Editing a nanobody against the ribosomal silencing factor RsfS

The target was RsfS, a bacterial protein that dampens translation by keeping the ribosomal subunits from joining.

Target sequence: MTQPILKKELQTDLVRLLADHKAKNITVLNVSQLTDITDHLIICTGNSNRHVKTLAQYLITAAKAKNMTIYGLEGEKEGEWILIDLVDVVVHIMLPQEREFYNLEKLWGTVNKT

Starting nanobody: QVQLVQSGGGLVQAGGSLRLSCAASVRIVYIGYMGWYRQAPGKQRELVADITVSGSITYADSGKGRFTISRDNAKNTVYLQMNRLKPEDTAVYYCHALHMLDRIGPAWGQGTQVTVSS

Predicted structure:
Amino acid sequence: MTQPILKKELQTDLVRLLADHKAKNITVLNVSQLTDITDHLIICTGNSNRHVKTLAQYLITAAKAKNMTIYGLEGEKEGEWILIDLVDVVVHIMLPQEREFYNLEKLWGTVNKT
Amino acid sequence: QVQLVQSGGGLVQAGGSLRLSCAASVRIVYIGYMGWYRQAPGKQRELVADITVSGSITYADSGKGRFTISRDNAKNTVYLQMNRLKPEDTAVYYCHALHMLDRIGPAWGQGTQVTVSS
Repeated sequence: MTQPILKKELQTDLVRLLADHKAKNITVLNVSQLTDITDHLIICTGNSNRHVKTLAQYLITAAKAKNMTIYGLEGEKEGEWILIDLVDVVVHIMLPQEREFYNLEKLWGTVNKT
Repeated sequence: QVQLVQSGGGLVQAGGSLRLSCAASVRIVYIGYMGWYRQAPGKQRELVADITVSGSITYADSGKGRFTISRDNAKNTVYLQMNRLKPEDTAVYYCHALHMLDRIGPAWGQGTQVTVSS
């Protein structure tokens, strides 16, 4: 089964895509040992509502090009916090204010920093 | 918009048990926390228990040690197991979910009556 290799390539590709389009503070959390609802979270920051929306559209386009299922998409209209559910990976694209206030890394990280 | 479907309530003798269920219309990854509130006649709605998307659980003092919240992620469903029920647990129990994105707003189930007779 090639799924583990495919998941690693997907995660790497998405991170590269976000970085190439100037997303900031890209964090990847492996939550597969903490929960069975998803395997990885990718959390990043856009500098404006338009930038957040554009990052999301690039991700959606890339996922479709790879024949991936986009299970869900929330927040695209406002562009303050967009959640893209790719089942085994969930992507959060957030304005700086949203990211600081909700502190997703702390919510999912039961082990501080290591 | 999150939709919540509740089940499980009813009449039970003091000391008995009930299990409440609440299914969400979306995967748990969209919901910051989900749980249960209750409202007795003439009283304010109060927290009973909740569980965050990451699995952290909070219990109110009133049911601590007697109530257990759990979650089946594949079914997007939370459960409240209520043991050693007392007449003061009589209330309408409401499932509650807060979507991670604020503007979507909170969702409430329609409520389920729990009646504990002495």

The site on RsfS spanned strands carrying E74, W81, L83 and D85, a helical stretch with Y102, L104, L107 and W108, and loops including L34 to T38. Numbering runs sequentially along each chain and follows no antibody scheme. All structures and outcomes here were computed, so experiments might show different binding effects. Each candidate was made from, and compared with, the best design so far, called the baseline.

1. R27L/V29S/V53L ranked worse than the starting design. The edits removed a charge and added a hydroxyl in CDR1, and enlarged a hydrophobic side chain in CDR2. Neither design could be placed reliably on RsfS, so contacts offered no explanation.

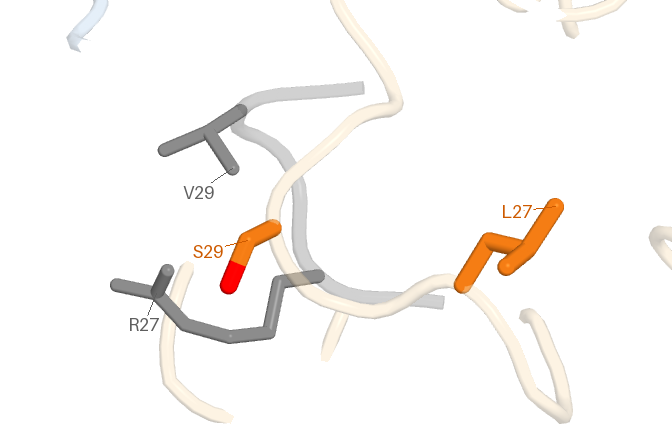
Edits R27L and V29S in superposed designs, with old side chains gray and new ones orange; target residues, blue in close-ups, are too distant to appear. Throughout, dashed lines are the polar contacts of just the one model drawn; a bond that most other predictions lack is treated as absent in the text.

2. M100L/L101Y/R103L was disfavored by the calculation. CDR3 gained an aromatic ring and lost a positive charge, but its position against the target remained unresolved.

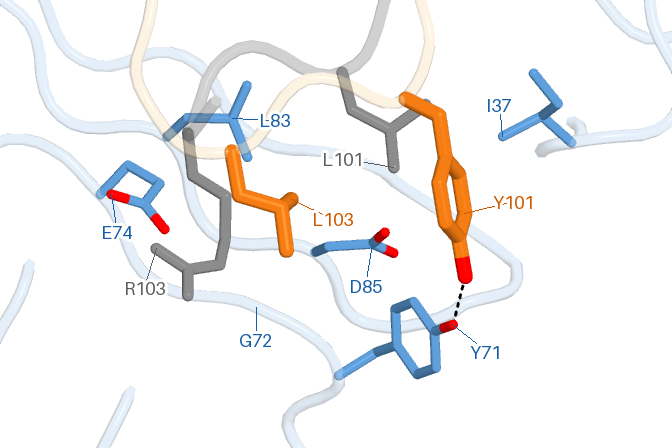
Edits L101Y and R103L in superposed designs, with target I37, Y71, E74, L83 and D85.

3. Y30L/S54A ranked worse. Both edits removed hydroxyl groups, in CDR1 and CDR2 respectively, and the more hydrophobic loops still gave no dependable model of the complex.

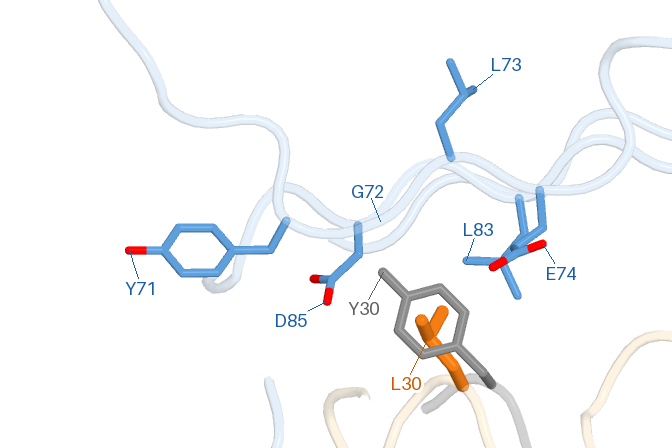
Edit Y30L, with target Y71, E74, L83 and D85.

4. With D102Y/R103G, the ranking worsened. Adjacent opposite charges in CDR3 gave way to a bulky ring and a flexible glycine. There were no trustworthy contacts to interpret.

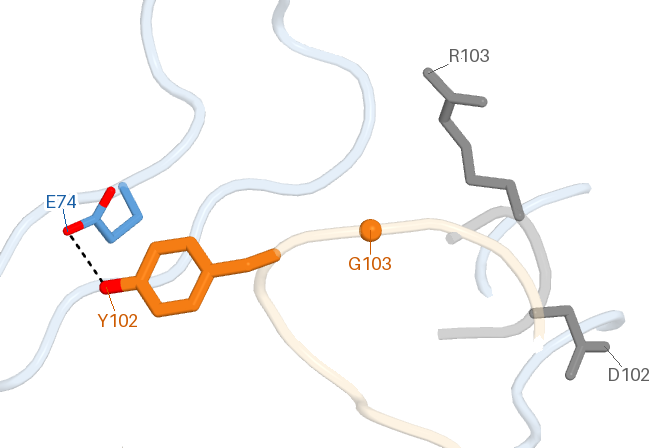
Edits D102Y and R103G in superposed designs, with target E74.

5. L101F/D102G was disfavored. It made a CDR3 leucine aromatic and removed the neighboring acid, leaving the binding mode undefined.

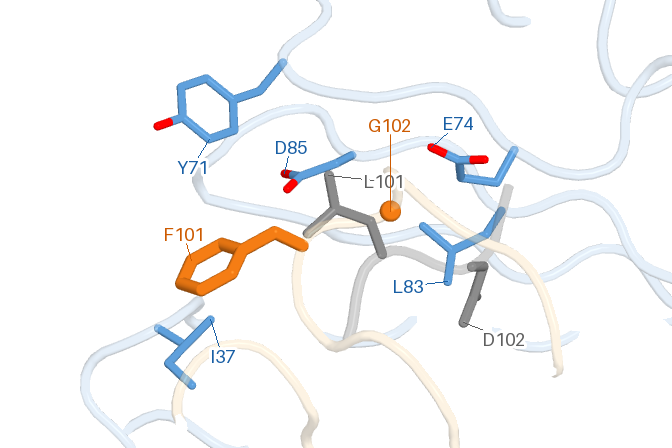
Edits L101F and D102G in superposed designs, with target I37, Y71, E74, L83 and D85.

6. R27F/V53T/H99R ranked worse. CDR1 lost an arginine, CDR3 gained one, and CDR2 became more polar. Without a reliable placement, the cause stayed unknown.

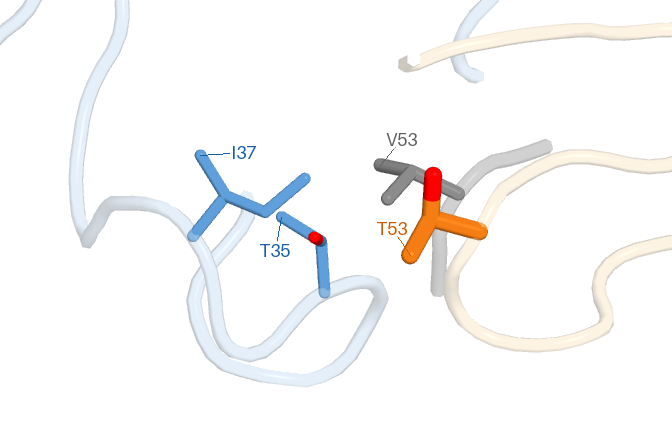
Edit V53T in superposed designs, with target T35 and I37.

7. For T52S/L101R, the calculation returned a worse ranking, and the starting design remained the baseline. Trimming a methyl group in CDR2 and adding a long cationic side chain to CDR3 did not settle how the nanobody sat.

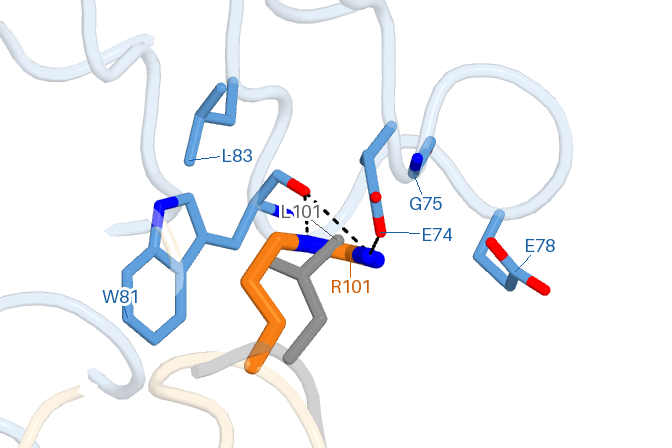
Edit L101R, with target E74, E78, W81 and L83.

8. M100I/L101M ranked better and became the baseline. A well-defined complex emerged, in which CDR3 residue I100 lay against target W81, L104 and L107, and its neighbor M101 against target E74, W81 and L83. Branched isoleucine and pliable methionine plausibly suited this largely hydrophobic patch between strands and helix, although their separate contributions were unknown.

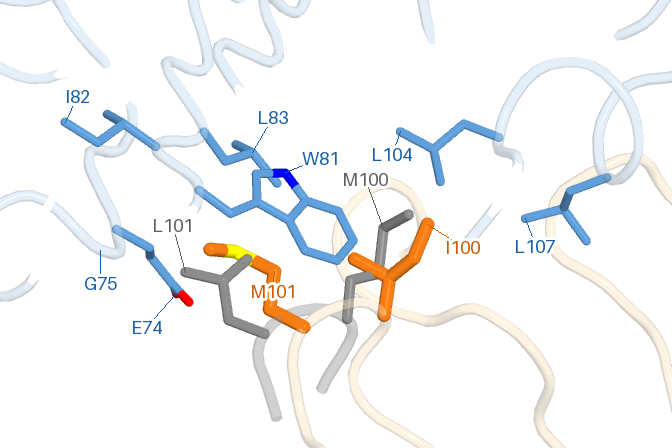
Edits M100I and L101M, with target E74, W81, L83, L104 and L107.

9. I28L/Y30R/M101R was disfavored. In the baseline, binder I28 rested on target I37, while binder Y30 met target E74, L83 and D85 and hydrogen-bonded to D85. The candidate had no reliable placement. Despite the nearby acids, arginines may have been poor replacements for side chains covering target W81 and L83.

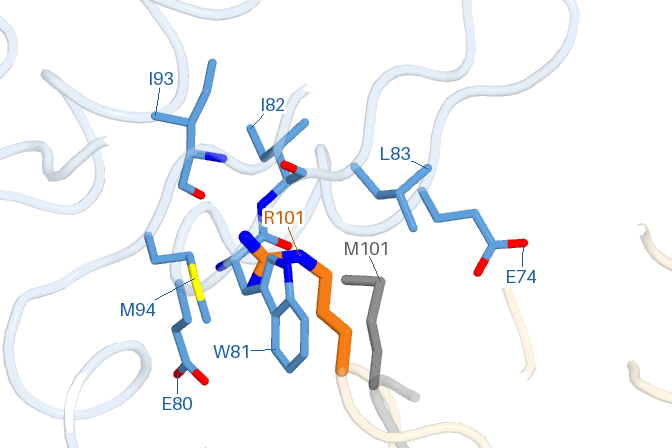
Edit M101R in superposed designs, with target E74, E80, W81 and L83.

10. I28L/G32K/R103K was favored by the calculation and carried forward. Binder K32 lay against target L107, which glycine had only grazed, probably using the hydrocarbon part of its side chain. Binder K103 formed salt bridges with target E78 and E80, replacing the arginine's bridge to E98 and its hydrogen bond and packing with Y102. Binder L28 kept only slight contact with target I37. Elsewhere, framework R71 gained a hydrogen bond to target T35, binder D102 met target Y102, and binder S54 lost its hydrogen bond to the target L107 backbone. No single change could be credited.

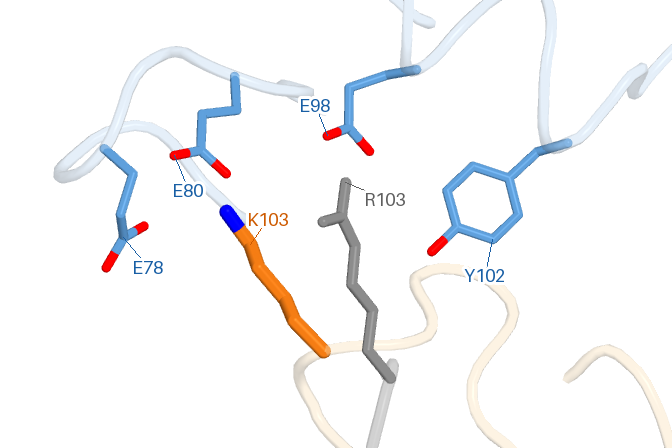
Edit R103K, with target E78, E80, E98 and Y102.

11. S54I/M101Y ranked far worse. Binder S54 had rested on target W108, and binder M101 on target E74, W81 and L83. With both enlarged, the complex was no longer well defined. Crowding at either spot was a possible cause.

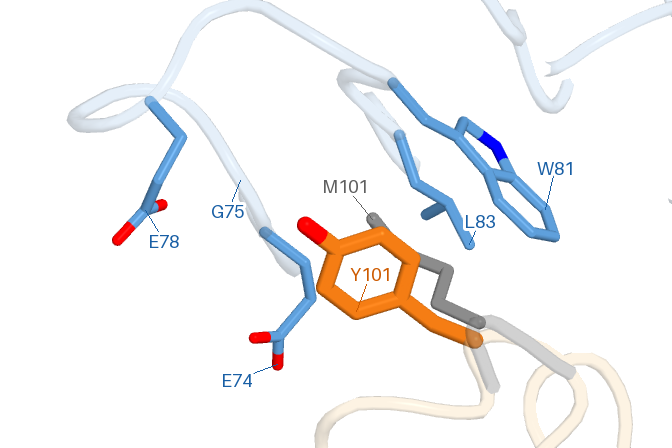
Edit M101Y, with target E74, E78, W81 and L83.

12. S54N/I57T left the ranking about the same, so the baseline stayed. In CDR2, N54 kept the contact with target W108, reached V111 and hydrogen-bonded to the L107 backbone. Binder position 57 made no consistent contact in either form. The added contacts thus brought no evident net benefit.

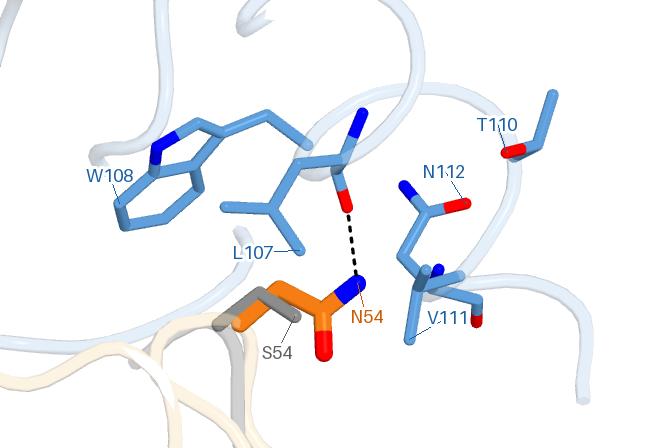
Edit S54N, with target L107, W108 and V111.

13. T52L/M101L ranked about level with the baseline and was not kept. Binder L101 touched target E74, W81 and L83 as methionine had, suggesting that either nonaromatic hydrophobic side chain could serve. Binder L52 reached target L107, where threonine had made no lasting contact, while binder I100 exchanged L107 for target W81. Packing seemed mainly to have been redistributed.

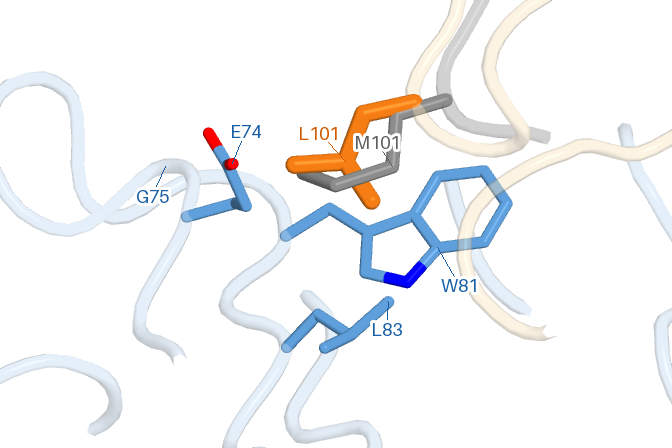
Edit M101L, with target E74, G75, W81 and L83.

14. Y30K/I100M/M101Y was strongly disfavored. It replaced the binder tyrosine that covered target L83 and bonded to D85, the isoleucine on target L104 and L107, and the methionine on target W81. No dependable placement survived, perhaps because so much of the hydrophobic center changed at once.

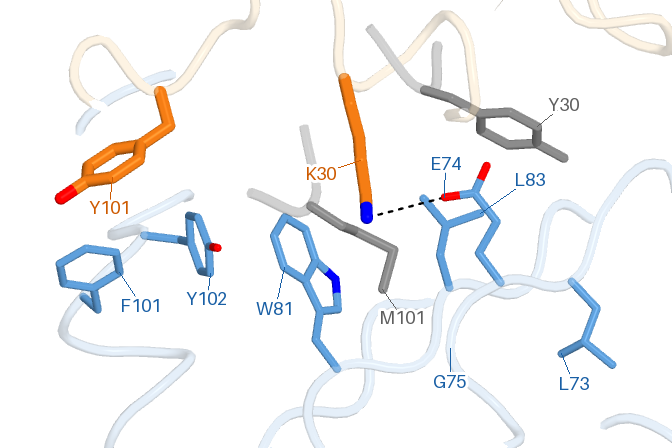
Edits Y30K and M101Y, with target E74, W81, L83 and Y102.

15. With L28F/M101S/K103R, the design ranked far worse and its binding mode became uncertain. Serine was probably too small and polar to replace binder M101 against target W81 and L83. However, the added ring near target I37, or disturbance of the lysine's salt bridges to target E78 and E80, could also have mattered.

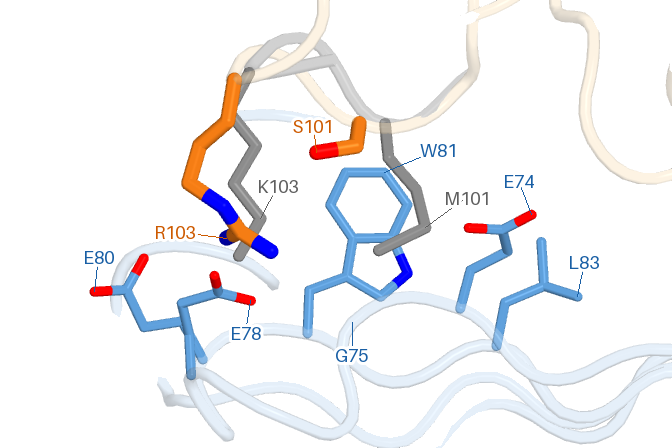
Edits M101S and K103R in superposed designs, with target E74, E78, E80, W81 and L83.

16. Y30V/D102S ranked better, and both edits entered the baseline. Binder V30 stayed on target L83 but gave up the tyrosine's packing and hydrogen bond with D85, so that bond appeared dispensable. Binder S102 kept the contact with target Y102 and added a hydrogen bond to it. Removing a negative charge near an acidic surface may also have helped. Meanwhile, binder R27 reached target V87, and binder I104 reached target E74.

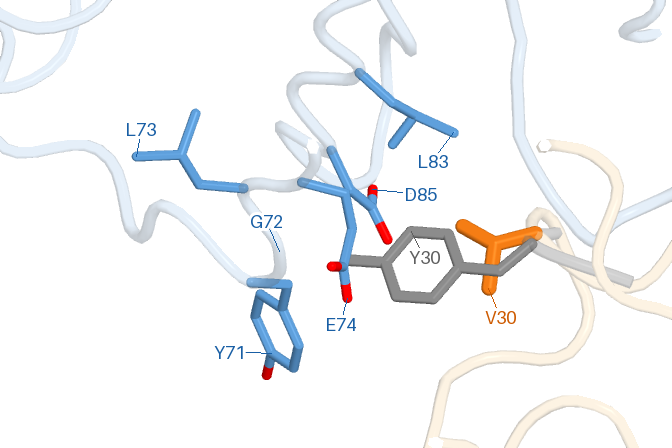
Edit Y30V, with target Y71, E74, L83 and D85.

17. T52I/S54N/I104D was favored and became the baseline. Binder I52 now brushed target L107, and binder N54 hydrogen-bonded to that residue's backbone while staying on W108. Binder D104 lost the isoleucine's contact with target E74, which instead formed a hydrogen bond with binder H99. Binder I100 regained target W81, whereas binder R27 left target V87 and binder S102 lost its bond and close packing with target Y102. Since S54N had brought no gain alongside I57T, the improvement may have depended on the other edits or on the changed baseline.

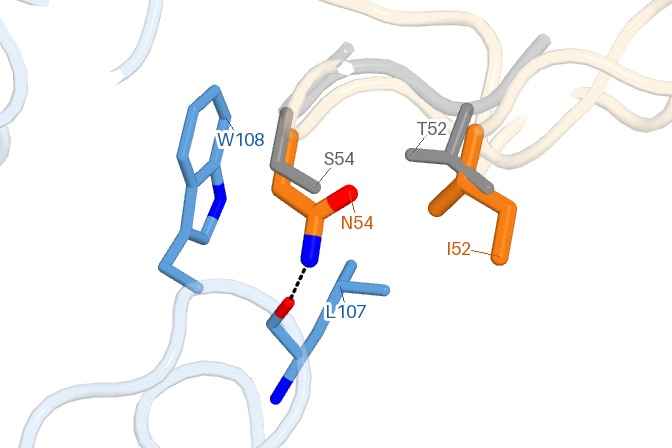
Edits T52I and S54N, with target L107 and W108.

18. V29L/H99N ranked far worse, with no reliable model of the complex. Binder V29 had nestled among target I37, T38 and V90, where leucine may have been too large. The shorter asparagine may also have failed to reproduce the hydrogen bond from binder H99 to target E74.

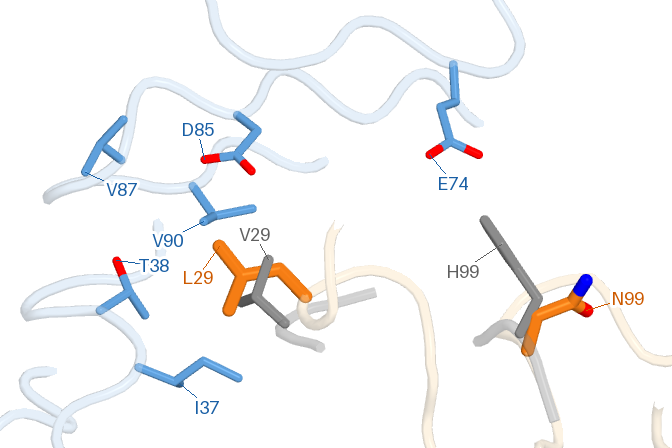
Edits V29L and H99N in superposed designs, with target I37, T38, E74 and V90.

19. V29P/I100V/S102A was strongly disfavored and could not be placed with confidence. Proline could have distorted CDR1 beside target I37, and valine offered less surface to target W81, L104 and L107. Binder S102 had only skimmed target Y102, making it a less obvious cause, though it was not tested alone.

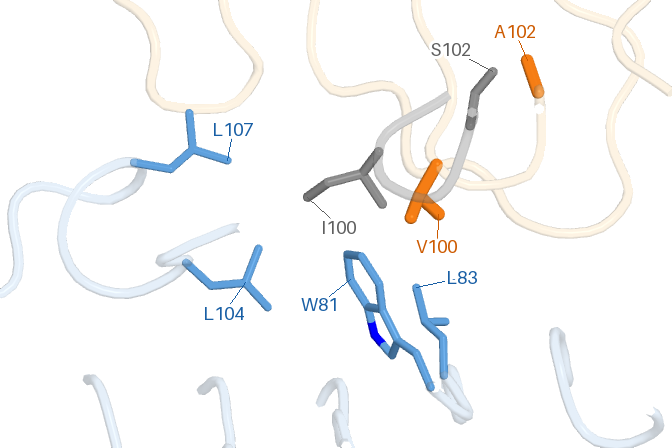
Edits I100V and S102A in superposed designs, with target W81, L83, L104 and L107.

The best design was candidate 17, which carried I28L/Y30V/G32K/T52I/S54N/M100I/L101M/D102S/R103K/I104D. It ranked far better than the start, and its interface was predicted with moderate confidence.

Final nanobody: QVQLVQSGGGLVQAGGSLRLSCAASVRLVVIKYMGWYRQAPGKQRELVADIIVNGSITYADSGKGRFTISRDNAKNTVYLQMNRLKPEDTAVYYCHALHIMSKDGPAWGQGTQVTVSS

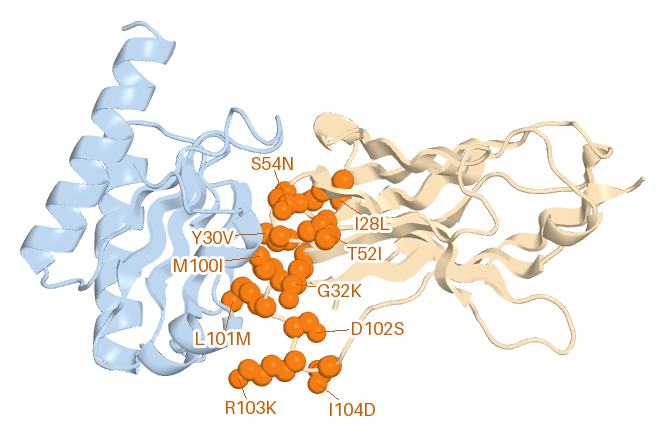
The whole final complex, with RsfS pale blue, the nanobody pale orange and side chains that differ from the start as orange spheres.

The predictions favored a binder that covered the hydrophobic patch formed by target W81, L83, L104 and L107 with medium-sized nonpolar side chains: isoleucine at binder position 100 and methionine at 101, where leucine also seemed acceptable. Around them, binder V29 fitted against target I37, T38 and V90, binder V30 covered target L83, and binder K32 and V53 lay on target L107, with V53 also reaching W108.

At the rim, the favored design supplied polar partners. Binder R27 formed a salt bridge with target D85, rested on Y71 and hydrogen-bonded to the I37 backbone, while binder K103 paired with target E80. Hydrogen bonds linked binder H99 to target E74, binder N54 to the target L107 backbone, and framework R71 and N73 to target T35 and D36, respectively.

The predictions disfavored candidates with aromatic, charged or small polar residues at binder position 101, positive charges at 30, or replacements for V29, H99 or I100. Because edits always came in groups, these cautions rested on combinations. Overall, the calculation favored a close-fitting nonpolar center, with charges and hydrogen bonds arranged around its edge.